Replacing residues in a minibinder to a Rap1a immunity protein domain

The target is a Rap1a immunity protein domain-containing protein from an unclassified Colwellia, possibly shown as a single domain: MKILIFLALLSAPFFSQATDTASDLLSDCQAVLDYTDLGQKPKMTPFTACVSYIQGVIDVSTLYSADEFKTPGTLRYCVPNESTNLQIIRVFMKYAKDNPHRLHAPRGAILVLSLQNSFPCKA

The starting binder, 74 residues long: MNKKEKLKKIKEAIEELMEELIENGEDEELIEAAEEVAEELSKIIEEEDDEEEVEELQKSLFNLQALILFLKNN

This is the structural model for those sequences.
Amino acid sequence: MKILIFLALLSAPFFSQATDTASDLLSDCQAVLDYTDLGQKPKMTPFTACVSYIQGVIDVSTLYSADEFKTPGTLRYCVPNESTNLQIIRVFMKYAKDNPHRLHAPRGAILVLSLQNSFPCKA
Amino acid sequence: MNKKEKLKKIKEAIEELMEELIENGEDEELIEAAEEVAEELSKIIEEEDDEEEVEELQKSLFNLQALILFLKNN
């Protein structure tokens, strides 16, 4: 009895821990651009996934200015306060399309790289 | 009107509101009205005991909130 429960717990590491990729975020954010650029009614599931993810990353970046958070330089980016979600989406979309060899990487890593590329922090 | 019919009409009204927001994304008064509707939907969800209905209504709320956020931040 206890051995079977213990073996079941050991099998837990076999769960797939697929992380959404830059390709997934690119596909989701295309629904936003199709709405804004082509006047198409957006598919709300990918639209919501894009907007909420982008906003979440922007929100986390506000913690980087707080003194008690010693954010490593390799994770920092300096998005202007006046930037819109749409501007950030366009920055990501261009970077992802220009770097197709990176599309399999985690979406957060590629988004941060794109923001560091376009909005570097001053040394 | 029974509970299922009421919840169905709520979901239909939210869909109709989102279509109006999509077409009139610069109408600040419409966006403010949509924020009020999102608050009322949140209260309805808190009172709903049926987990399946909560999940469906929560999806509608998330879509409405994402649309409002995008329109306000543009």

The site comprised the target's helical residues V32, Y35, T36, M44, T45, F47, T48, V51, S52, Q55, N85 and L86, with loop residues K41, P42, S83 and T84. The binder faced it with its first helix (E19, I22), its third helix (N63, A66, L67, L69, F70) and loop residue N73. Every structure and outcome below is a computed prediction, unverified by experiment.

All replacements were in the binder. Each design was made from, and compared with, the best so far, called the parent.

1. The binder was changed by A66L, where alanine had rested against target T48. What followed for predicted binding was impairment. Leucine reached target T48, V51 and S52, and binder M18 met target M44, but binder N73 lost its hydrogen bond to the target's N85 backbone. The larger side chain may have propped the helix away from the surface.

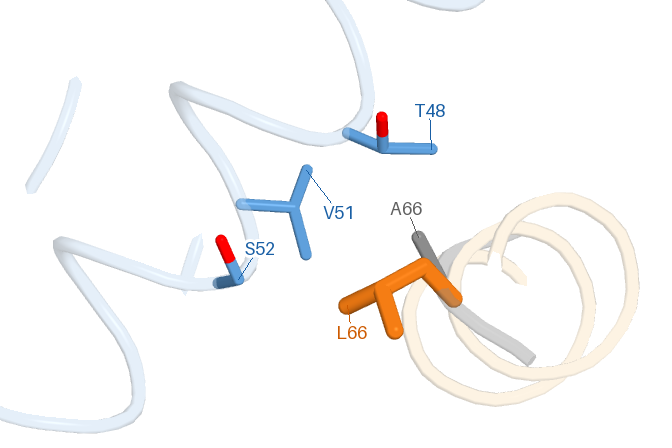
A66L beside target T48, V51 and S52, with the old side chain gray, the new one orange and target residues blue, as in the other close-ups. Here and below, any dashes link polar atoms that lie close in one sampled model; the text follows the consensus of the predictions, so the two can differ.

2. Consider E19D, which shortened the glutamate forming a salt bridge with target K41. Relative to the parent, predicted affinity was neither raised nor lowered. Aspartate kept the bridge, suggesting that either acid could reach the flexible lysine. Binder N73 again lost its backbone hydrogen bond, here at no apparent cost. The parent stayed.

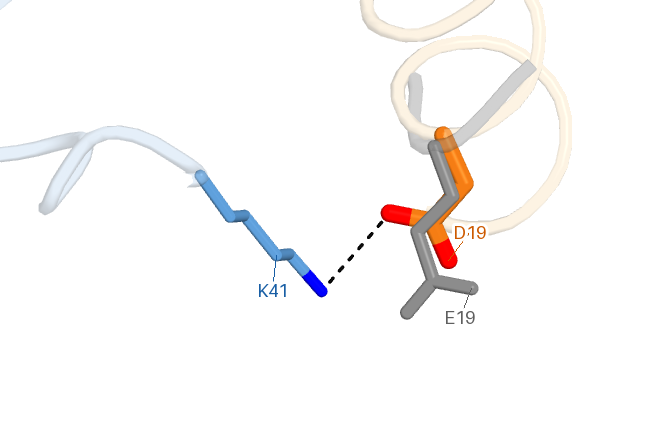
E19D with target K41.

3. E19L/L69N/F70D replaced the partner of target K41, the leucine on target V51 and Q55, and the ring lying among target V32, Y35, T36, F47, V51 and L86. This variant was predicted to bind far worse, and could not be placed reliably on the target. Putting a charge and an amide against a largely nonpolar patch was probably costly, though no replacement was isolated.

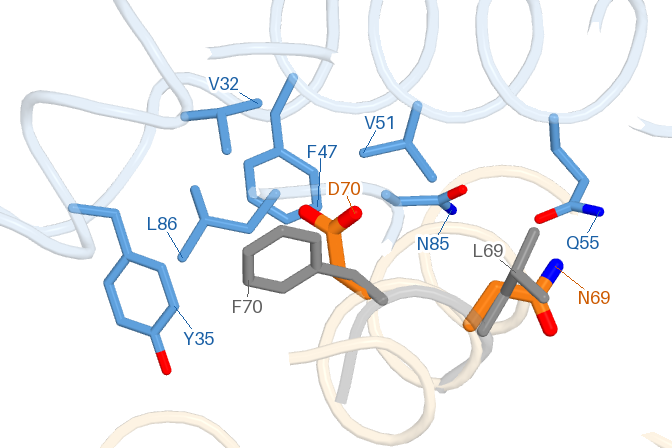
F70D and L69N laid onto the parent's pose, with target V32, Y35, F47, V51, Q55, N85 and L86.

4. E19P/L21F/L71R altered the acid paired with target K41 and two leucines that grazed target Y35. Here is what it did: it lowered predicted affinity. R71 packed against and hydrogen-bonded to target Y35, while F21 stayed marginal and P19 made no lasting contact. Proline lacks a backbone NH, so it may have disturbed the first helix enough to outweigh the new contacts.

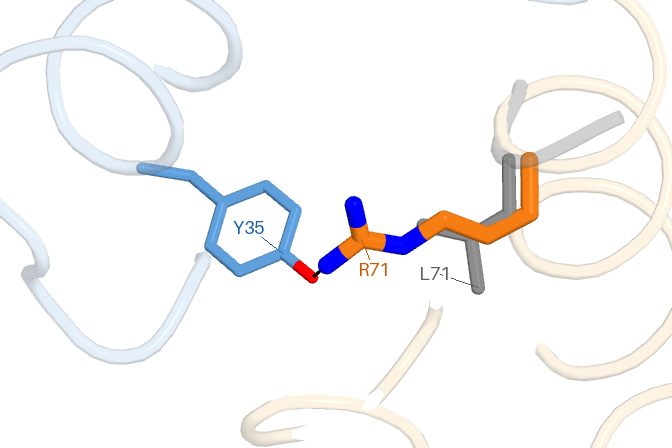
L71R with target Y35.

5. The binder was changed by E19A/F62Y/N73K, at residues that had bridged to target K41, brushed target T48 and bonded to the target's N85 backbone, respectively. The computed result was no net effect. The bridge and bond both disappeared, and Y62 and K73 only skimmed the target. Those exposed polar links seemed dispensable, perhaps because water competed for them. The parent was retained.

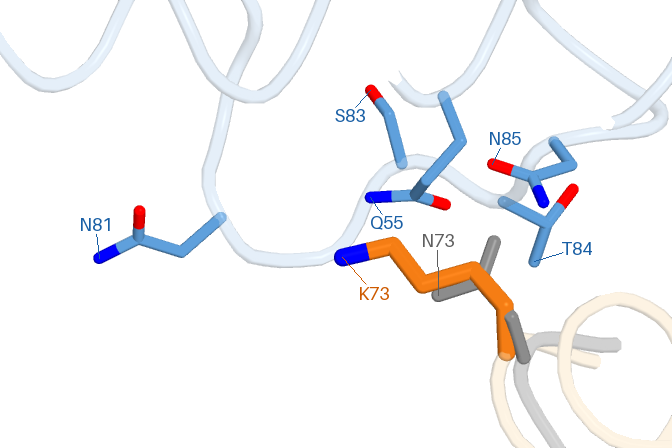
N73K with target Q55, N81, S83, T84 and N85.

6. Consider K59E/N63H/L69I. K59 had no stable contact, N63 touched target M44 and hydrogen-bonded to T48, and L69 lay on target V51 and Q55. Predicted affinity was raised, and this design became the parent. H63 kept its contacts and added packing on target T48, I69 kept both partners, and E59 remained unengaged. Binder A66 gained target V51, while N73 lost its backbone bond. A closer fit of the third helix could explain the gain, but no single replacement could be credited.

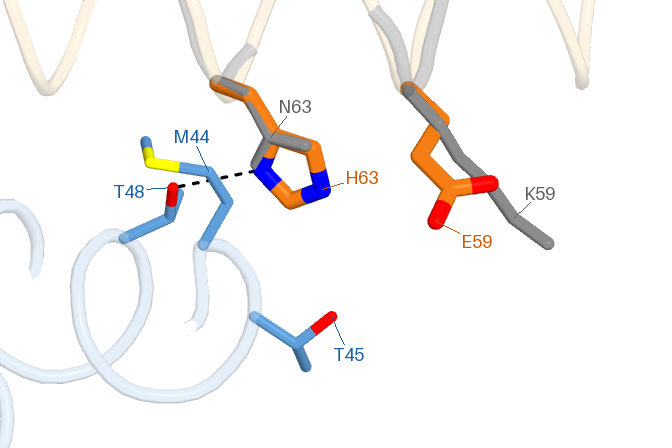
N63H and K59E with target M44, T45 and T48.

7. In F62Y/L67M/L71I, the old residues had grazed target T48, packed against F47 and grazed Y35, respectively. The variant was predicted to bind about as well and was not kept. M67 spanned target M44 and F47, and the binder's tail hydrogen-bonded to target N85. However, H63 lost its packing on target T48 and F70 lost target L86, so gains and losses may have cancelled.

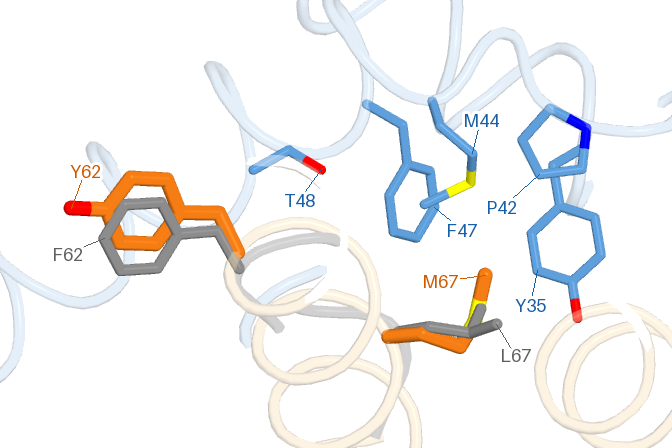
L67M and F62Y with target Y35, P42, M44, F47 and T48.

8. F62V/A66L/I69K replaced a ring at the edge of target T48, the alanine on target T48 and V51, and the isoleucine on target V51 and Q55. It lowered the modelled affinity. Neither L66 nor K69 packed on target V51, and H63 lost its hydrogen bond to target T48, although N73 regained target N85. As in design 1, leucine may have been too bulky at 66, and lysine was probably a poor cover for a valine.

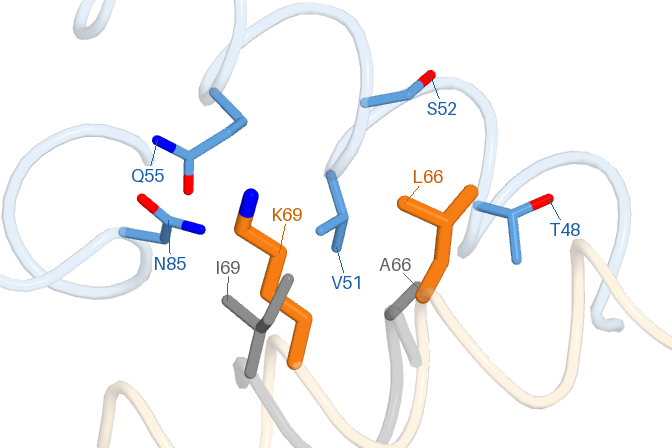
A66L and I69K with target T48, V51, S52, Q55 and N85.

9. The binder was changed by F70I/L71F/N73F. F70 had filled the patch around target F47, while L71 skimmed target Y35 and N73 skimmed target Q55, T84 and N85. No net effect on binding was predicted, and the parent stayed. I70 held only target F47 and V51, but F71 settled on target Y35, and binder A66, L67 and I69 gained contacts. A smaller nonpolar residue thus seemed tolerable at 70, possibly because its neighbours compensated.

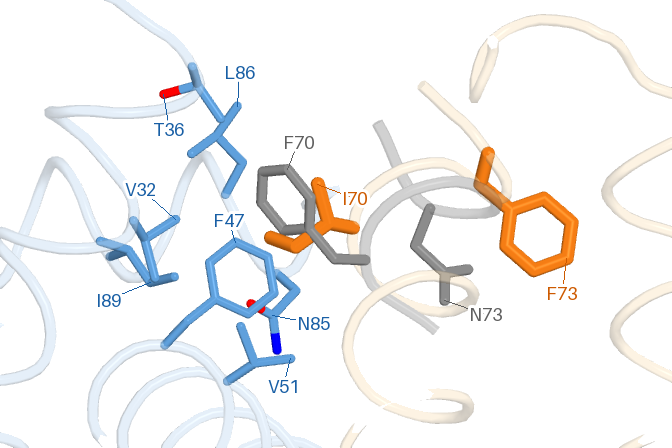
F70I and N73F with target V32, T36, F47, V51, N85, L86 and I89.

10. Consider F62A, which removed a ring that had only brushed target T48. Predicted affinity rose, making this the new parent. Alanine was equally peripheral, and H63 lost its packing on target T48, so the contacts did not explain the gain. Shedding a bulky, little-used side chain for one that favors helices may have helped.

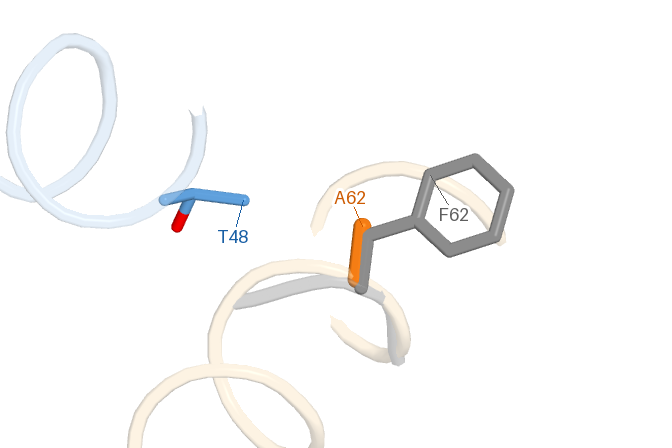
F62A with target T48.

11. E32K reversed a charge on the binder's second helix, at a position with no lasting target contact. The variant was expected to bind about as well and was set aside. Lysine made no stable contact either, and was probably too far from the target to matter.

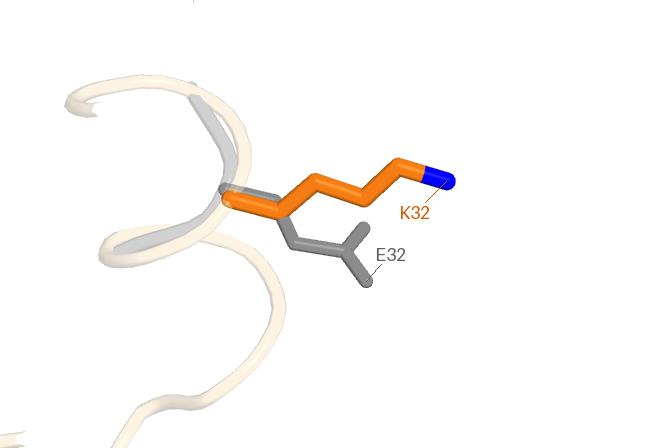
E32K, with no target residue near enough to be drawn.

12. I22R/F70Y/N73K changed the isoleucine on target Y35 and P42, the ring in the patch around target F47, and the asparagine near target N85. It lowered predicted affinity. Y70 hydrogen-bonded to target T36 and K73 stayed marginal, but R22 brought a positive charge close to target K41, and the binder's E19 salt bridge vanished. Repulsion was a plausible cause, although a cost from the tyrosine could not be excluded.

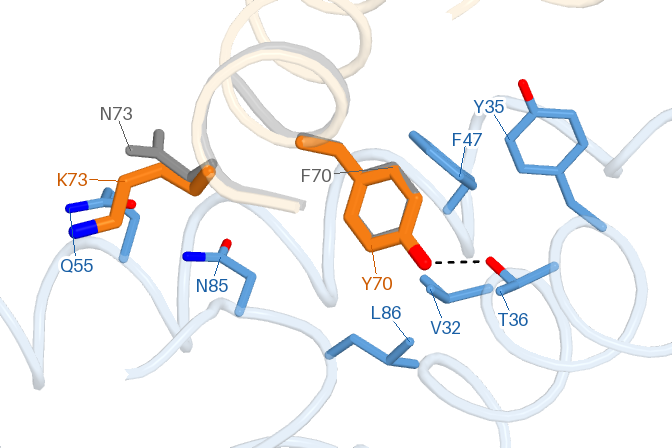
F70Y and N73K with target V32, Y35, T36, F47, Q55, N85 and L86.

13. The binder was changed by I22Y/H63Q/I69Y. I22 had lain on target Y35 and P42, H63 had touched target M44 and bonded to T48, and I69 had covered target V51 and Q55. What followed was a predicted impairment. Y22 added target K41, but Q63 lost the T48 bond and Y69 exchanged target V51 for N85. Loosening the hold on T48 and V51 may have been responsible.

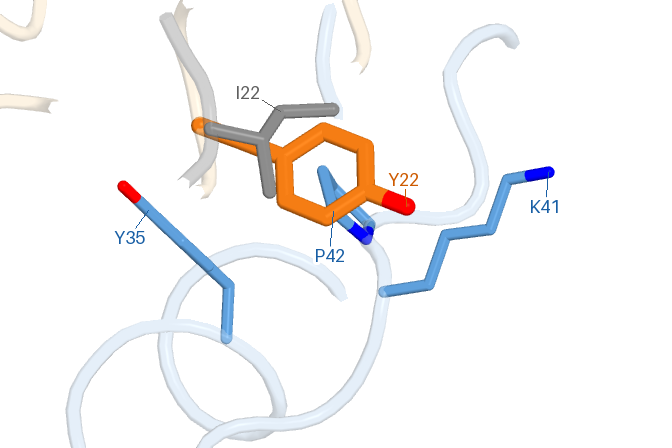
I22Y with target Y35, K41 and P42.

14. Consider E19D/I22L, at the acid paired with target K41 and the residue that packed on target Y35 and P42 and bonded to Y35 through the backbone. Predicted affinity was raised, and both replacements passed into the new parent. All these contacts persisted, leaving the gain unexplained by them. E19D had been neutral in design 2, which hinted at leucine's shape or helix preference, but that test used a different parent.

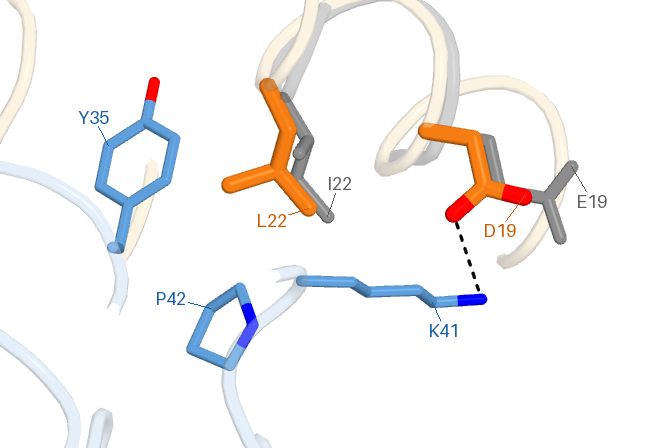
I22L and E19D with target Y35, K41 and P42.

15. E59Q removed the charge from a residue just within reach of target T45. The variant was predicted to bind about as well, so E59 stayed. Glutamine was just as marginal, and binder N73 lost its packing on target T84. Charge at 59 seemed to matter little.

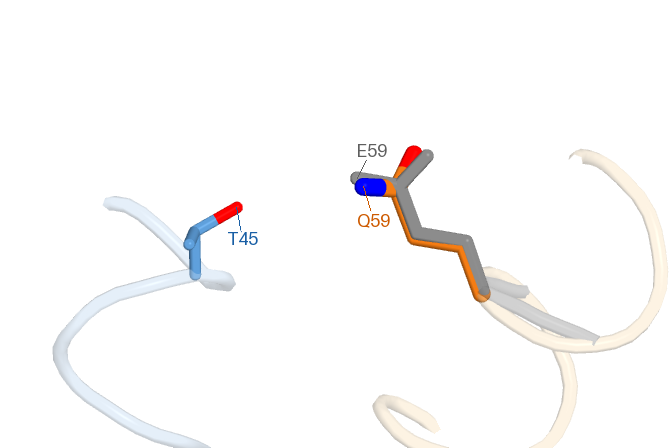
E59Q with target T45.

16. A62V enlarged the alanine at the edge of target T48. It left computed affinity essentially unchanged, and alanine was kept. Valine also made only glancing contact, suggesting that this position had room for either small side chain.

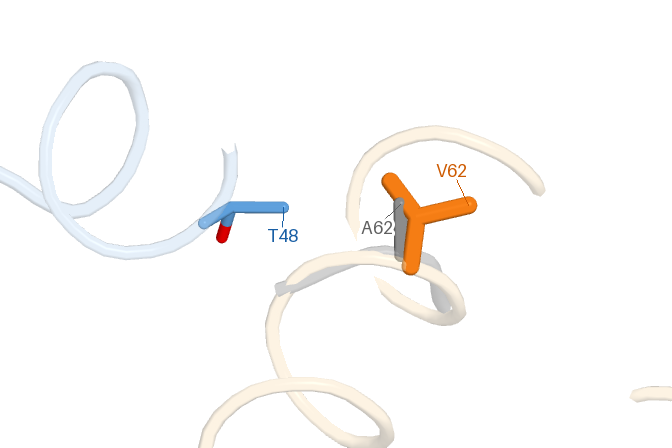
A62V with target T48.

17. The binder was changed by N73Q. In this parent, N73 packed on target T84 and N85 and hydrogen-bonded to both the backbone and side chain of N85. The prediction was no net effect, and N73 remained. Glutamine kept the packing and backbone bond but traded the side-chain bond for one to target Q55, while I69 lost its packing on target V51. This polar edge appeared to accept alternative arrangements.

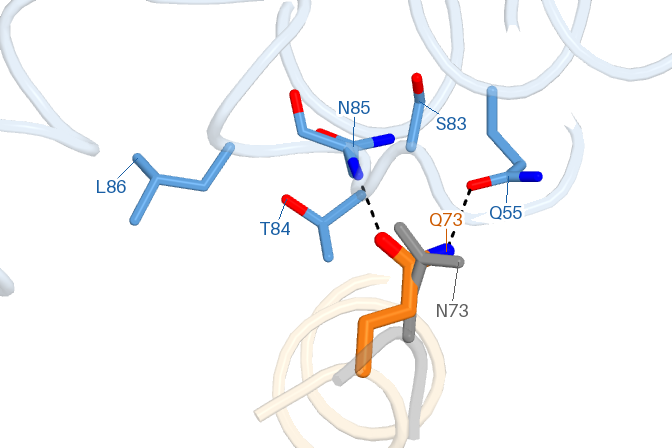
N73Q with target Q55, S83, T84, N85 and L86.

18. Consider L22I/L67Q/N74P. L22 had held target Y35 and P42, L67 had packed against target F47, and N74 had grazed target T84. Predicted affinity was sharply lowered. I22 lost the backbone bond to target Y35, Q67 hardly reached target F47, and the proline's neighbour N73 lost its packing and backbone bond with target N85. Isoleucine had served at 22 in earlier parents, so a polar residue facing F47 or a stiffened tail seemed likelier to explain a drop this large.

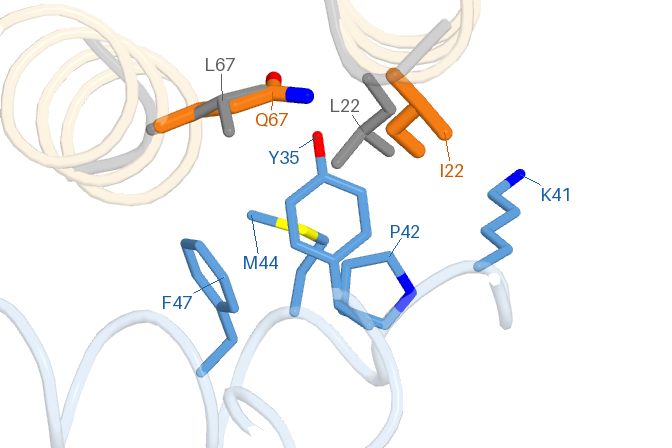
L22I and L67Q with target Y35, K41, P42, M44 and F47.

The best binder overall was design 14, carrying E19D/I22L/K59E/F62A/N63H/L69I. It had a confidently modelled interface and was predicted to bind far better than the start: MNKKEKLKKIKEAIEELMDELLENGEDEELIEAAEEVAEELSKIIEEEDDEEEVEELQESLAHLQALIIFLKNN

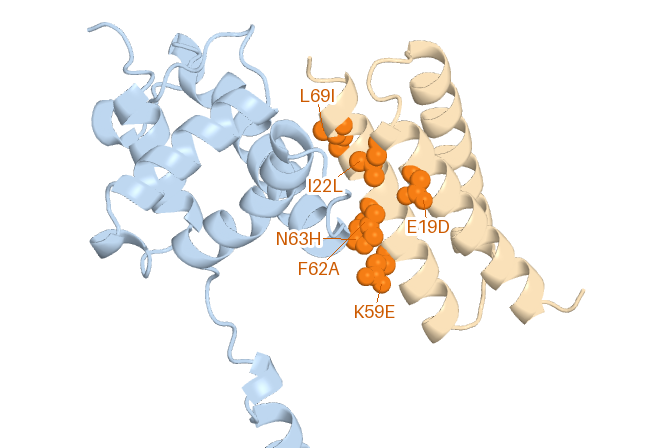
The final complex, with the target pale blue, the binder pale orange and side chains that differ from the start as orange spheres.

For this target, the predictions favored a third helix with well-fitted, mostly nonpolar side chains. Binder F70 covered target V32, Y35, T36, F47, V51 and L86, though isoleucine was tolerated alongside other replacements. Position 67 suited leucine or methionine against target F47, and 69 an aliphatic residue over target V51 and Q55. Position 66 favored alanine against target T48 and V51, while histidine at 63 packed on target M44 and T45 and hydrogen-bonded to T48. A small residue was preferred at peripheral position 62.

On the first helix, the predictions favored an aliphatic residue at 22, leucine in the best design, against target Y35 and P42. An acid at 19 and an amide at 73 complemented target K41 and N85, but both seemed optional.

The choices to avoid, judged mostly from combined replacements, were added bulk at 66, polar or charged residues at 67, 69 and 70, a positive charge at 22 beside target K41, and proline at 19 or 74.